Mutational analysis of a minibinder against a peptidase A2 domain

The binder covers a patch on a peptidase A2 domain-containing protein from the Microgenomates group. The patch consists of a short, largely hydrophobic helix, the lysine-bearing loop that follows it, and parts of a nearby strand and loops. All structures and binding effects described here are computed rather than measured, and may be mistaken.

Target sequence: MKLPYYLAPGQPRSAGIPFVKVIYKNKTKKTTPVLTLVDSGAQVSYAPLDFALWLGIKVDHKHPLDLRGFNNVVTTCYPGLTTLEIDGRDIEIPVYYGGAANLQCILGQDPFFDLVKITFERYNNLFSIDWLIKSTKIN

Starting binder, an 86-residue helical miniprotein: SKAREAARAVLEAVLVFRPIEEVNKLLDKMAEEGFDADLVEEAKKVAKKVIEMYDVSDELYDKYLEELRKIMEKLGKDYEEKVKNQ

Initially, binder L11, E12 and L15 in helix 1 lie against the target helix around L49 and L53, while binder Y54 and Y61 flank target K58. Binder D58, D62 and E66 in helix 4 pair with target K58, K27 and K29, respectively. Each variant is compared with the parent, the best design up to that point. Mutations always refer to the binder.

The L11I variant is predicted to bind far worse than the parent. Binder L11 rests on target L53, and with isoleucine no reliable complex is obtained. Branching nearer the backbone could alter packing in this setting, but there are no new contacts from which to judge. The mutation is set aside.

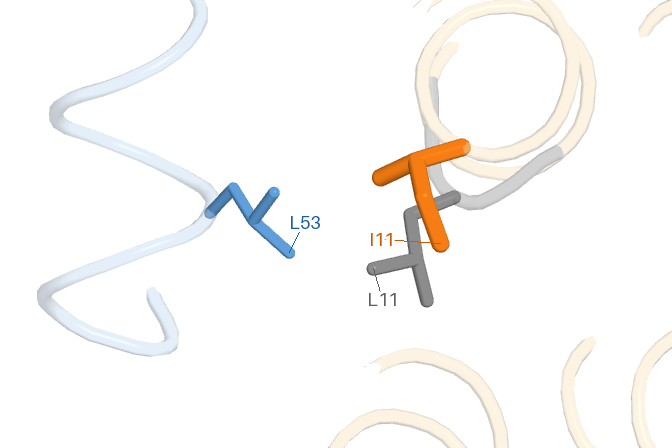
L11I beside target L53, with the old side chain in gray, the new one in orange and target residues in blue. In every panel, a dashed line is a polar contact in that particular model; the text goes by what most predictions agree on, which may be fewer bonds.

Together, R8Q, L11I, L68F and E80A improve predicted affinity. Binder position 8 trades a salt bridge with target D50 for a hydrogen bond to the target G99 backbone, and A80 lies outside the interface. Binder I11 keeps the contact with target L53, now joined by F68, L65 and R69 from helix 4. Fuller burial of that leucine may explain the gain, although no single mutation can be credited. All four are carried forward, showing that the effect of L11I depends on its surroundings.

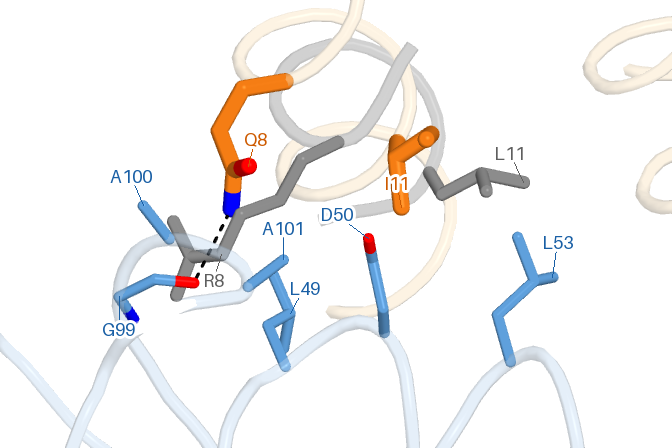
R8Q and L11I near target D50, L53 and G99, with the old binder superposed on the new pose.

The binder is next changed by A37K, with no net effect on predicted binding. Neither side chain at this helix 3 position makes a lasting contact with the target, and the parent is retained.

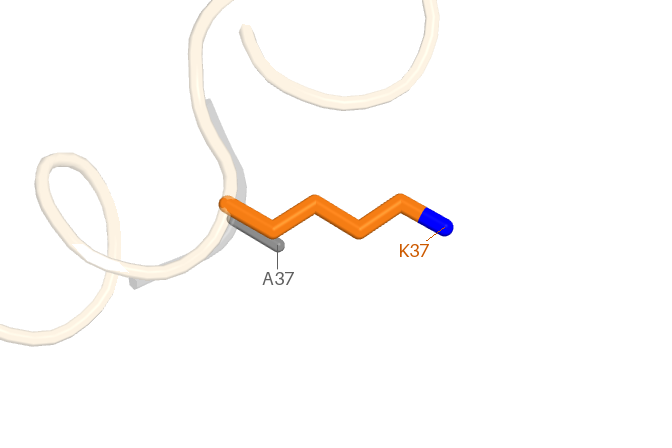
A37K, with no target residue close enough to draw.

The E12D variant is likely to bind far less avidly than the parent. Binder E12 leans on target L49, and aspartate yields no dependable pose. Being one methylene shorter, it may offer too little nonpolar surface while drawing the charge toward the leucine. E12 stays.

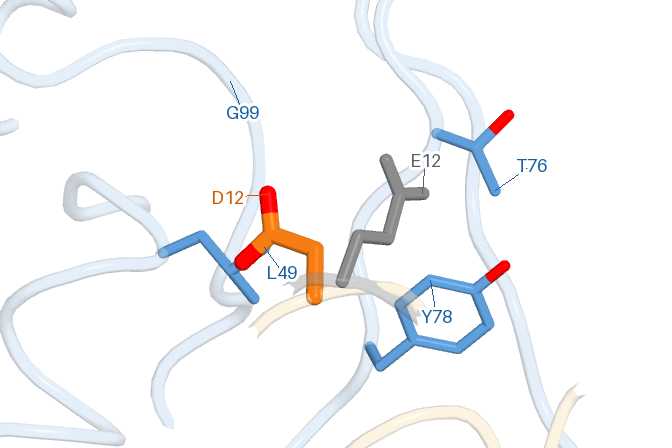
E12D superposed on the parent's pose, near target L49 and Y78.

For E12M, modelled binding is judged worse. Methionine preserves the contact with target L49 and adds target Y78, while binder I11 also reaches L49. These extra contacts do not explain the loss, but suggest that length and hydrophobicity alone cannot replace glutamate, which is kept.

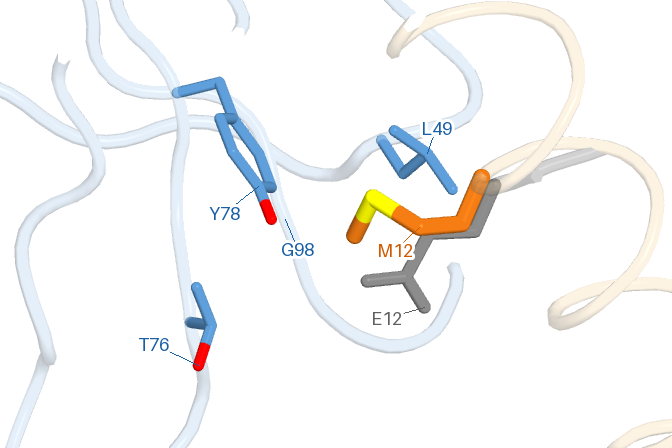
E12M near target L49, T76 and Y78.

Pairing V16F with Y54T weakens predicted affinity. In the loop after helix 1, binder F16 extends beyond target Y78 to L49 and V59. Binder T54 keeps its backbone hydrogen bond to target K58 but loses the tyrosine's packing on K58 and H61 and its hydrogen bonds to V59 and H61. The salt bridge from binder D58 also disappears. These losses may outweigh the added packing, and neither mutation is adopted.

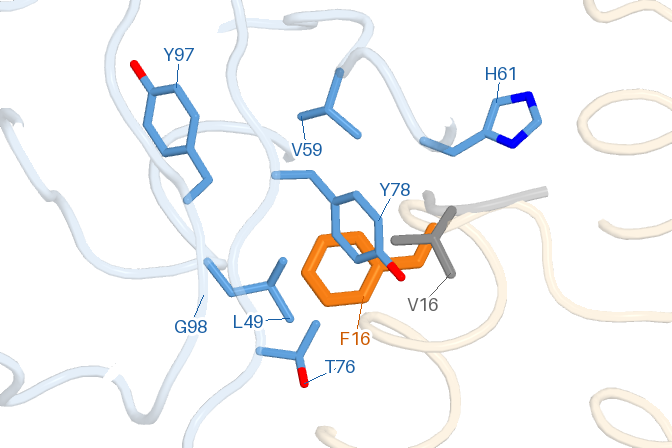
V16F among target L49, V59, H61 and Y78.

Introducing I11L, L15R, F17H and F68L greatly impairs computed binding, and no credible complex forms. In the parent, binder I11, L15 and F68 all touch target L53, and F17 touches target H61. Placing a charged arginine against leucines is a plausible cause, though the four effects cannot be separated. The parent stands.

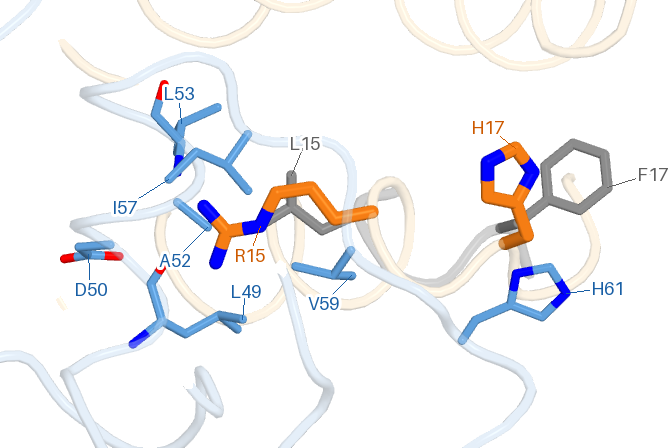
L15R and F17H superposed on the parent's pose, near target L49, L53 and H61.

The L15Y variant is expected to bind much less avidly. Tyrosine keeps leucine's contacts with target L49 and L53, adds A52 and V59, and hydrogen bonds to the I57 backbone. However, the binder shifts: its L65 leaves target L53 and G56, and its E66 separates from target K29. The ring seems to fit only at the expense of helix 4, so L15 remains.

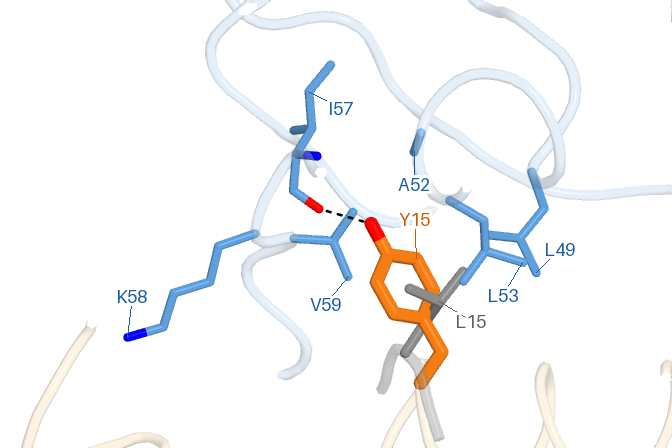
L15Y among target L49, A52, L53, I57 and V59.

The M53K variant is predicted to bind better than the parent. Neither residue at this helix 3 position steadily touches the target. Elsewhere, binder F17 gains target K58 and binder Y61 hydrogen bonds to the target I57 backbone, while binder Y54 loses its K58 packing and V59 hydrogen bond. The benefit is presumably indirect, as these exchanges do not clearly explain it. K53 is carried forward.

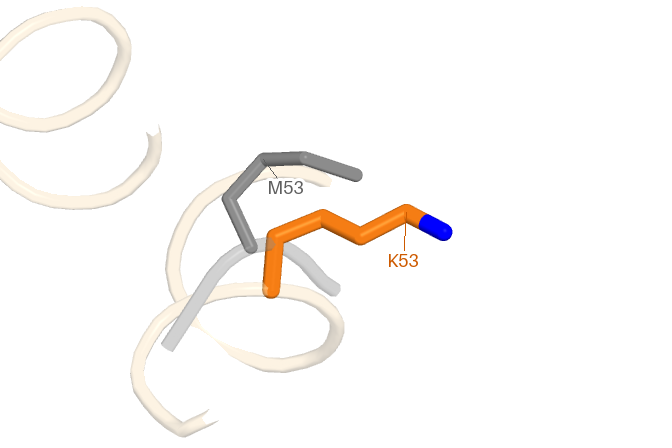
M53K, with no target residue within drawing range.

Combining Q8D, L15F, L65H and E66V sharply weakens predicted affinity, leaving no trustworthy pose. Binder Q8 hydrogen bonds to target D50 in this parent, so aspartate could be repelled. The other mutations enlarge binder L15, put a polar ring where binder L65 meets target L53 and G56, and remove the acid paired with target K29. Any could contribute, and none is kept.

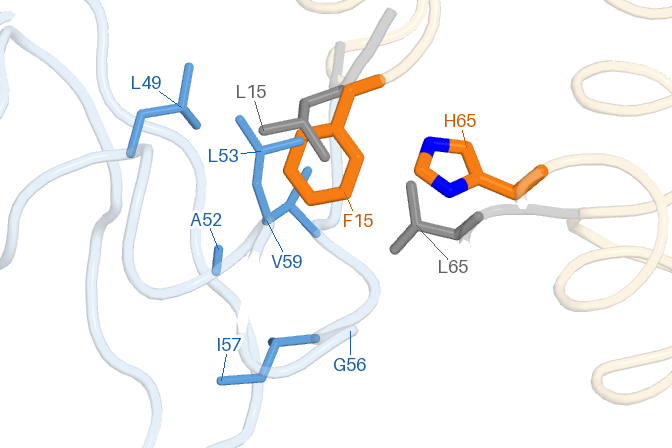
L15F and L65H near target L49, L53 and G56.

Changing the binder by K29M has no net effect on modelled binding. This helix 2 position stays clear of the target with either side chain, and the parent is unchanged.

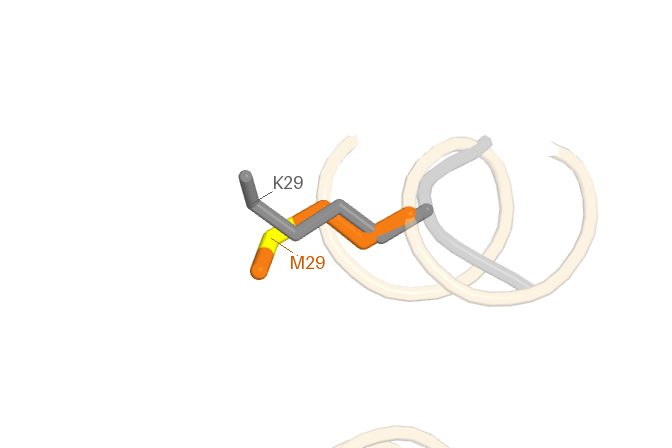
Binder K29M, with no target residue near enough to show.

The Y61F variant is likely to bind far less avidly. Phenylalanine still lies against target K58 but loses both the packing on target I57 and the hydrogen bond to its backbone. The hydroxyl may help position the ring, although that bond is not a constant feature of earlier parents and is probably not the whole explanation. Y61 is retained.

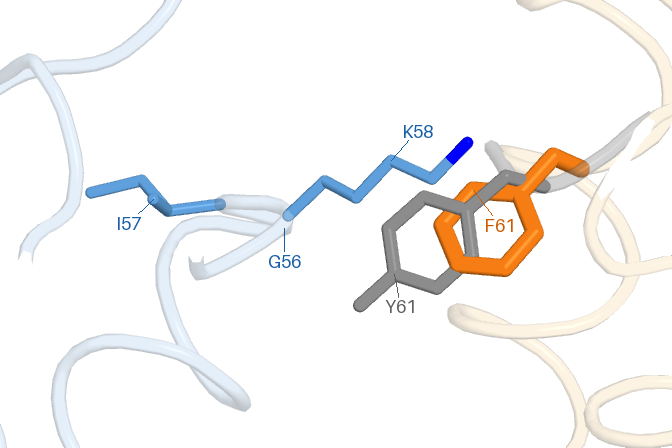
Y61F beside target G56, I57 and K58.

With E12S, computed binding is judged far worse. Serine only grazes target L49. Both short replacements, serine and aspartate, fare worse than methionine, suggesting that reach matters here, with glutamate still preferred and kept.

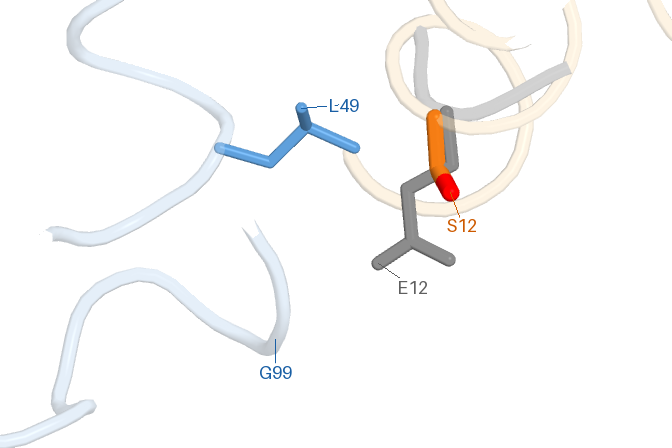
E12S near target L49 and G99.

R69Y greatly weakens predicted affinity, and no convincing complex is found. Binder R69 sits near the like charge of target K29 but also lies along target L53 and W54. Its flexible chain may fit where a rigid ring cannot, outweighing any relief of repulsion. Arginine stays.

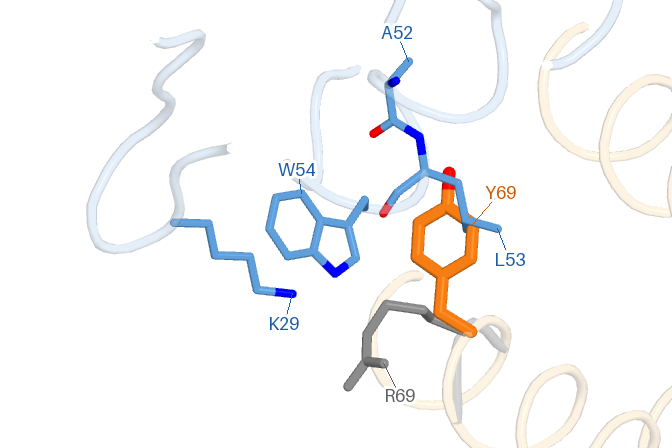
R69Y superposed on the parent's pose, near target K29, L53 and W54.

The binder is then changed by A7F and E67K, which severely impairs predicted binding. No reliable pose results, yet neither original residue steadily touches the target, so contacts offer no explanation. The pair is not adopted.

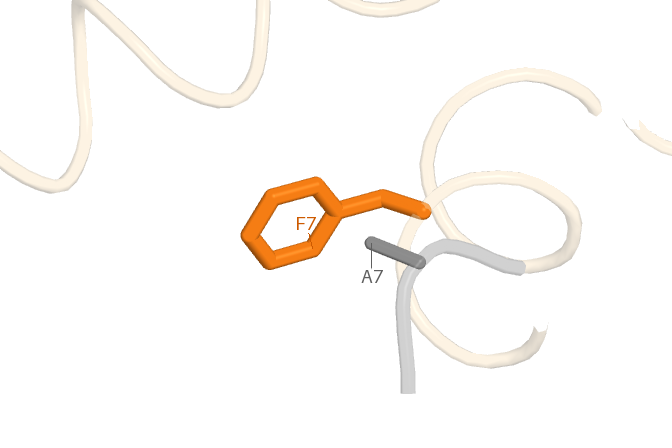
A7F superposed on the parent's pose, with no target residue close enough to draw.

The variant carrying Q8R, I11L, F17Y and Y61F is expected to bind far less avidly, and has no dependable pose. The replaced residues touch target D50, L53, I57, K58 and H61. Y61F is very unfavorable alone and could suffice, leaving the other three effects unresolved. The parent is kept.

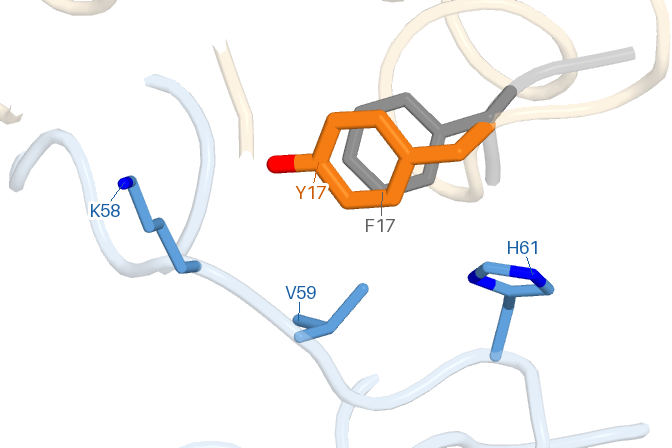
F17Y near target K58, V59 and H61.

For L15V with F17Y, modelled binding is judged far worse. The smaller binder V15 still reaches target L49 and L53, but Y17 hardly meets target K58 and H61, both of which phenylalanine contacts. Binder Y61 also loses its hydrogen bond to target I57. Looser packing at either position could be responsible, and both mutations are dropped.

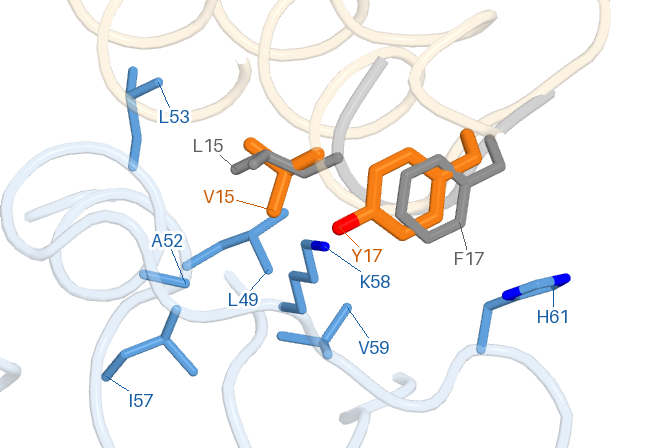
L15V and F17Y near target L49, L53, K58 and H61.

Y54E weakens predicted affinity. Glutamate keeps the backbone hydrogen bond to target K58 and the packing on target H61, and adds a hydrogen bond to H61. However, binder D58 loses its salt bridge to target K58, and binder Y61 its bond to target I57. That salt bridge also breaks in the Y54T-containing variant, suggesting that the tyrosine helps organize this region. Y54 remains.

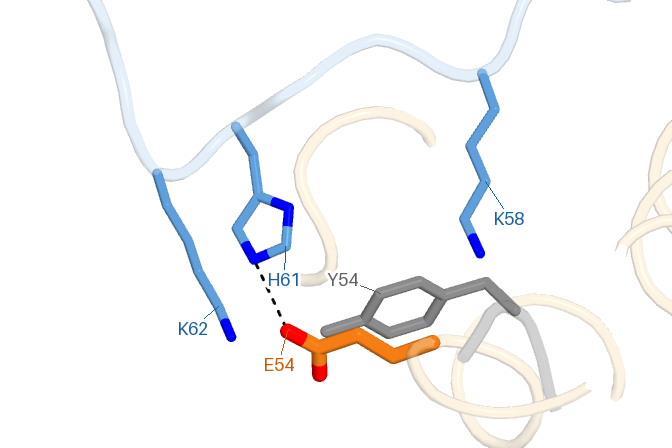
Y54E near target K58, H61 and K62.

Changing the binder by A7F and F17P enhances predicted binding. Binder F7 makes no lasting target contact, and P17 keeps target H61 while releasing K58. Binder Y54 now packs on target K58 and hydrogen bonds to the backbones of V59 and H61, although binder Y61 loses its bond to target I57. Proline may stiffen the loop and make room for Y54, but neither mutation is tested alone. Both are carried forward.

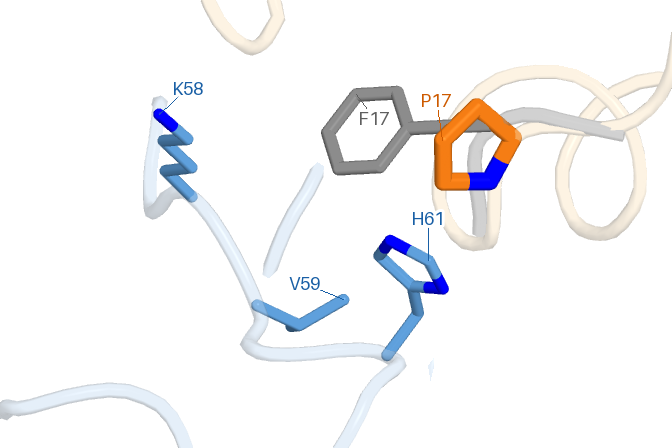
F17P beside target K58, V59 and H61.

This last variant is the best overall, with a confidently modelled interface and far better predicted binding than the starting design. It carries A7F, R8Q, L11I, F17P, M53K, L68F and E80A.

Final binder: SKAREAFQAVIEAVLVPRPIEEVNKLLDKMAEEGFDADLVEEAKKVAKKVIEKYDVSDELYDKYLEEFRKIMEKLGKDYAEKVKNQ

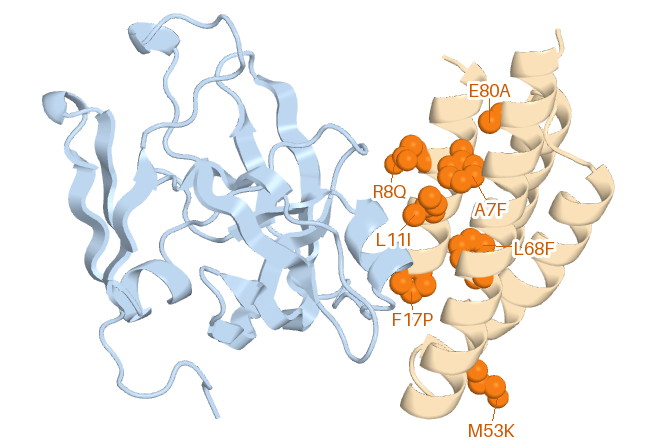
The final complex, with the target in pale blue, the binder in pale orange and side chains that differ from the start as orange spheres.

The predictions favor a close hydrophobic enclosure of target L53, supplied by binder I11, L15, F68, M72 and the long chain of R69, with L65 alongside on target G56. Binder position 15 suits a medium-sized aliphatic residue, and position 12 a glutamate long enough to lie on target L49. Along the target loop from K58 to H61, they favor tyrosines at binder positions 54 and 61, with compact V16 and P17 against target Y78 and H61. Acidic binder residues at 58, 62 and 66 complement target K58, K27 and K29. The changes to avoid, on these predictions, are short side chains at binder position 12, tyrosine at 15 or 69, and replacement of either tyrosine flanking target K58. Additional contacts are not reliably helpful, especially when they displace those already made.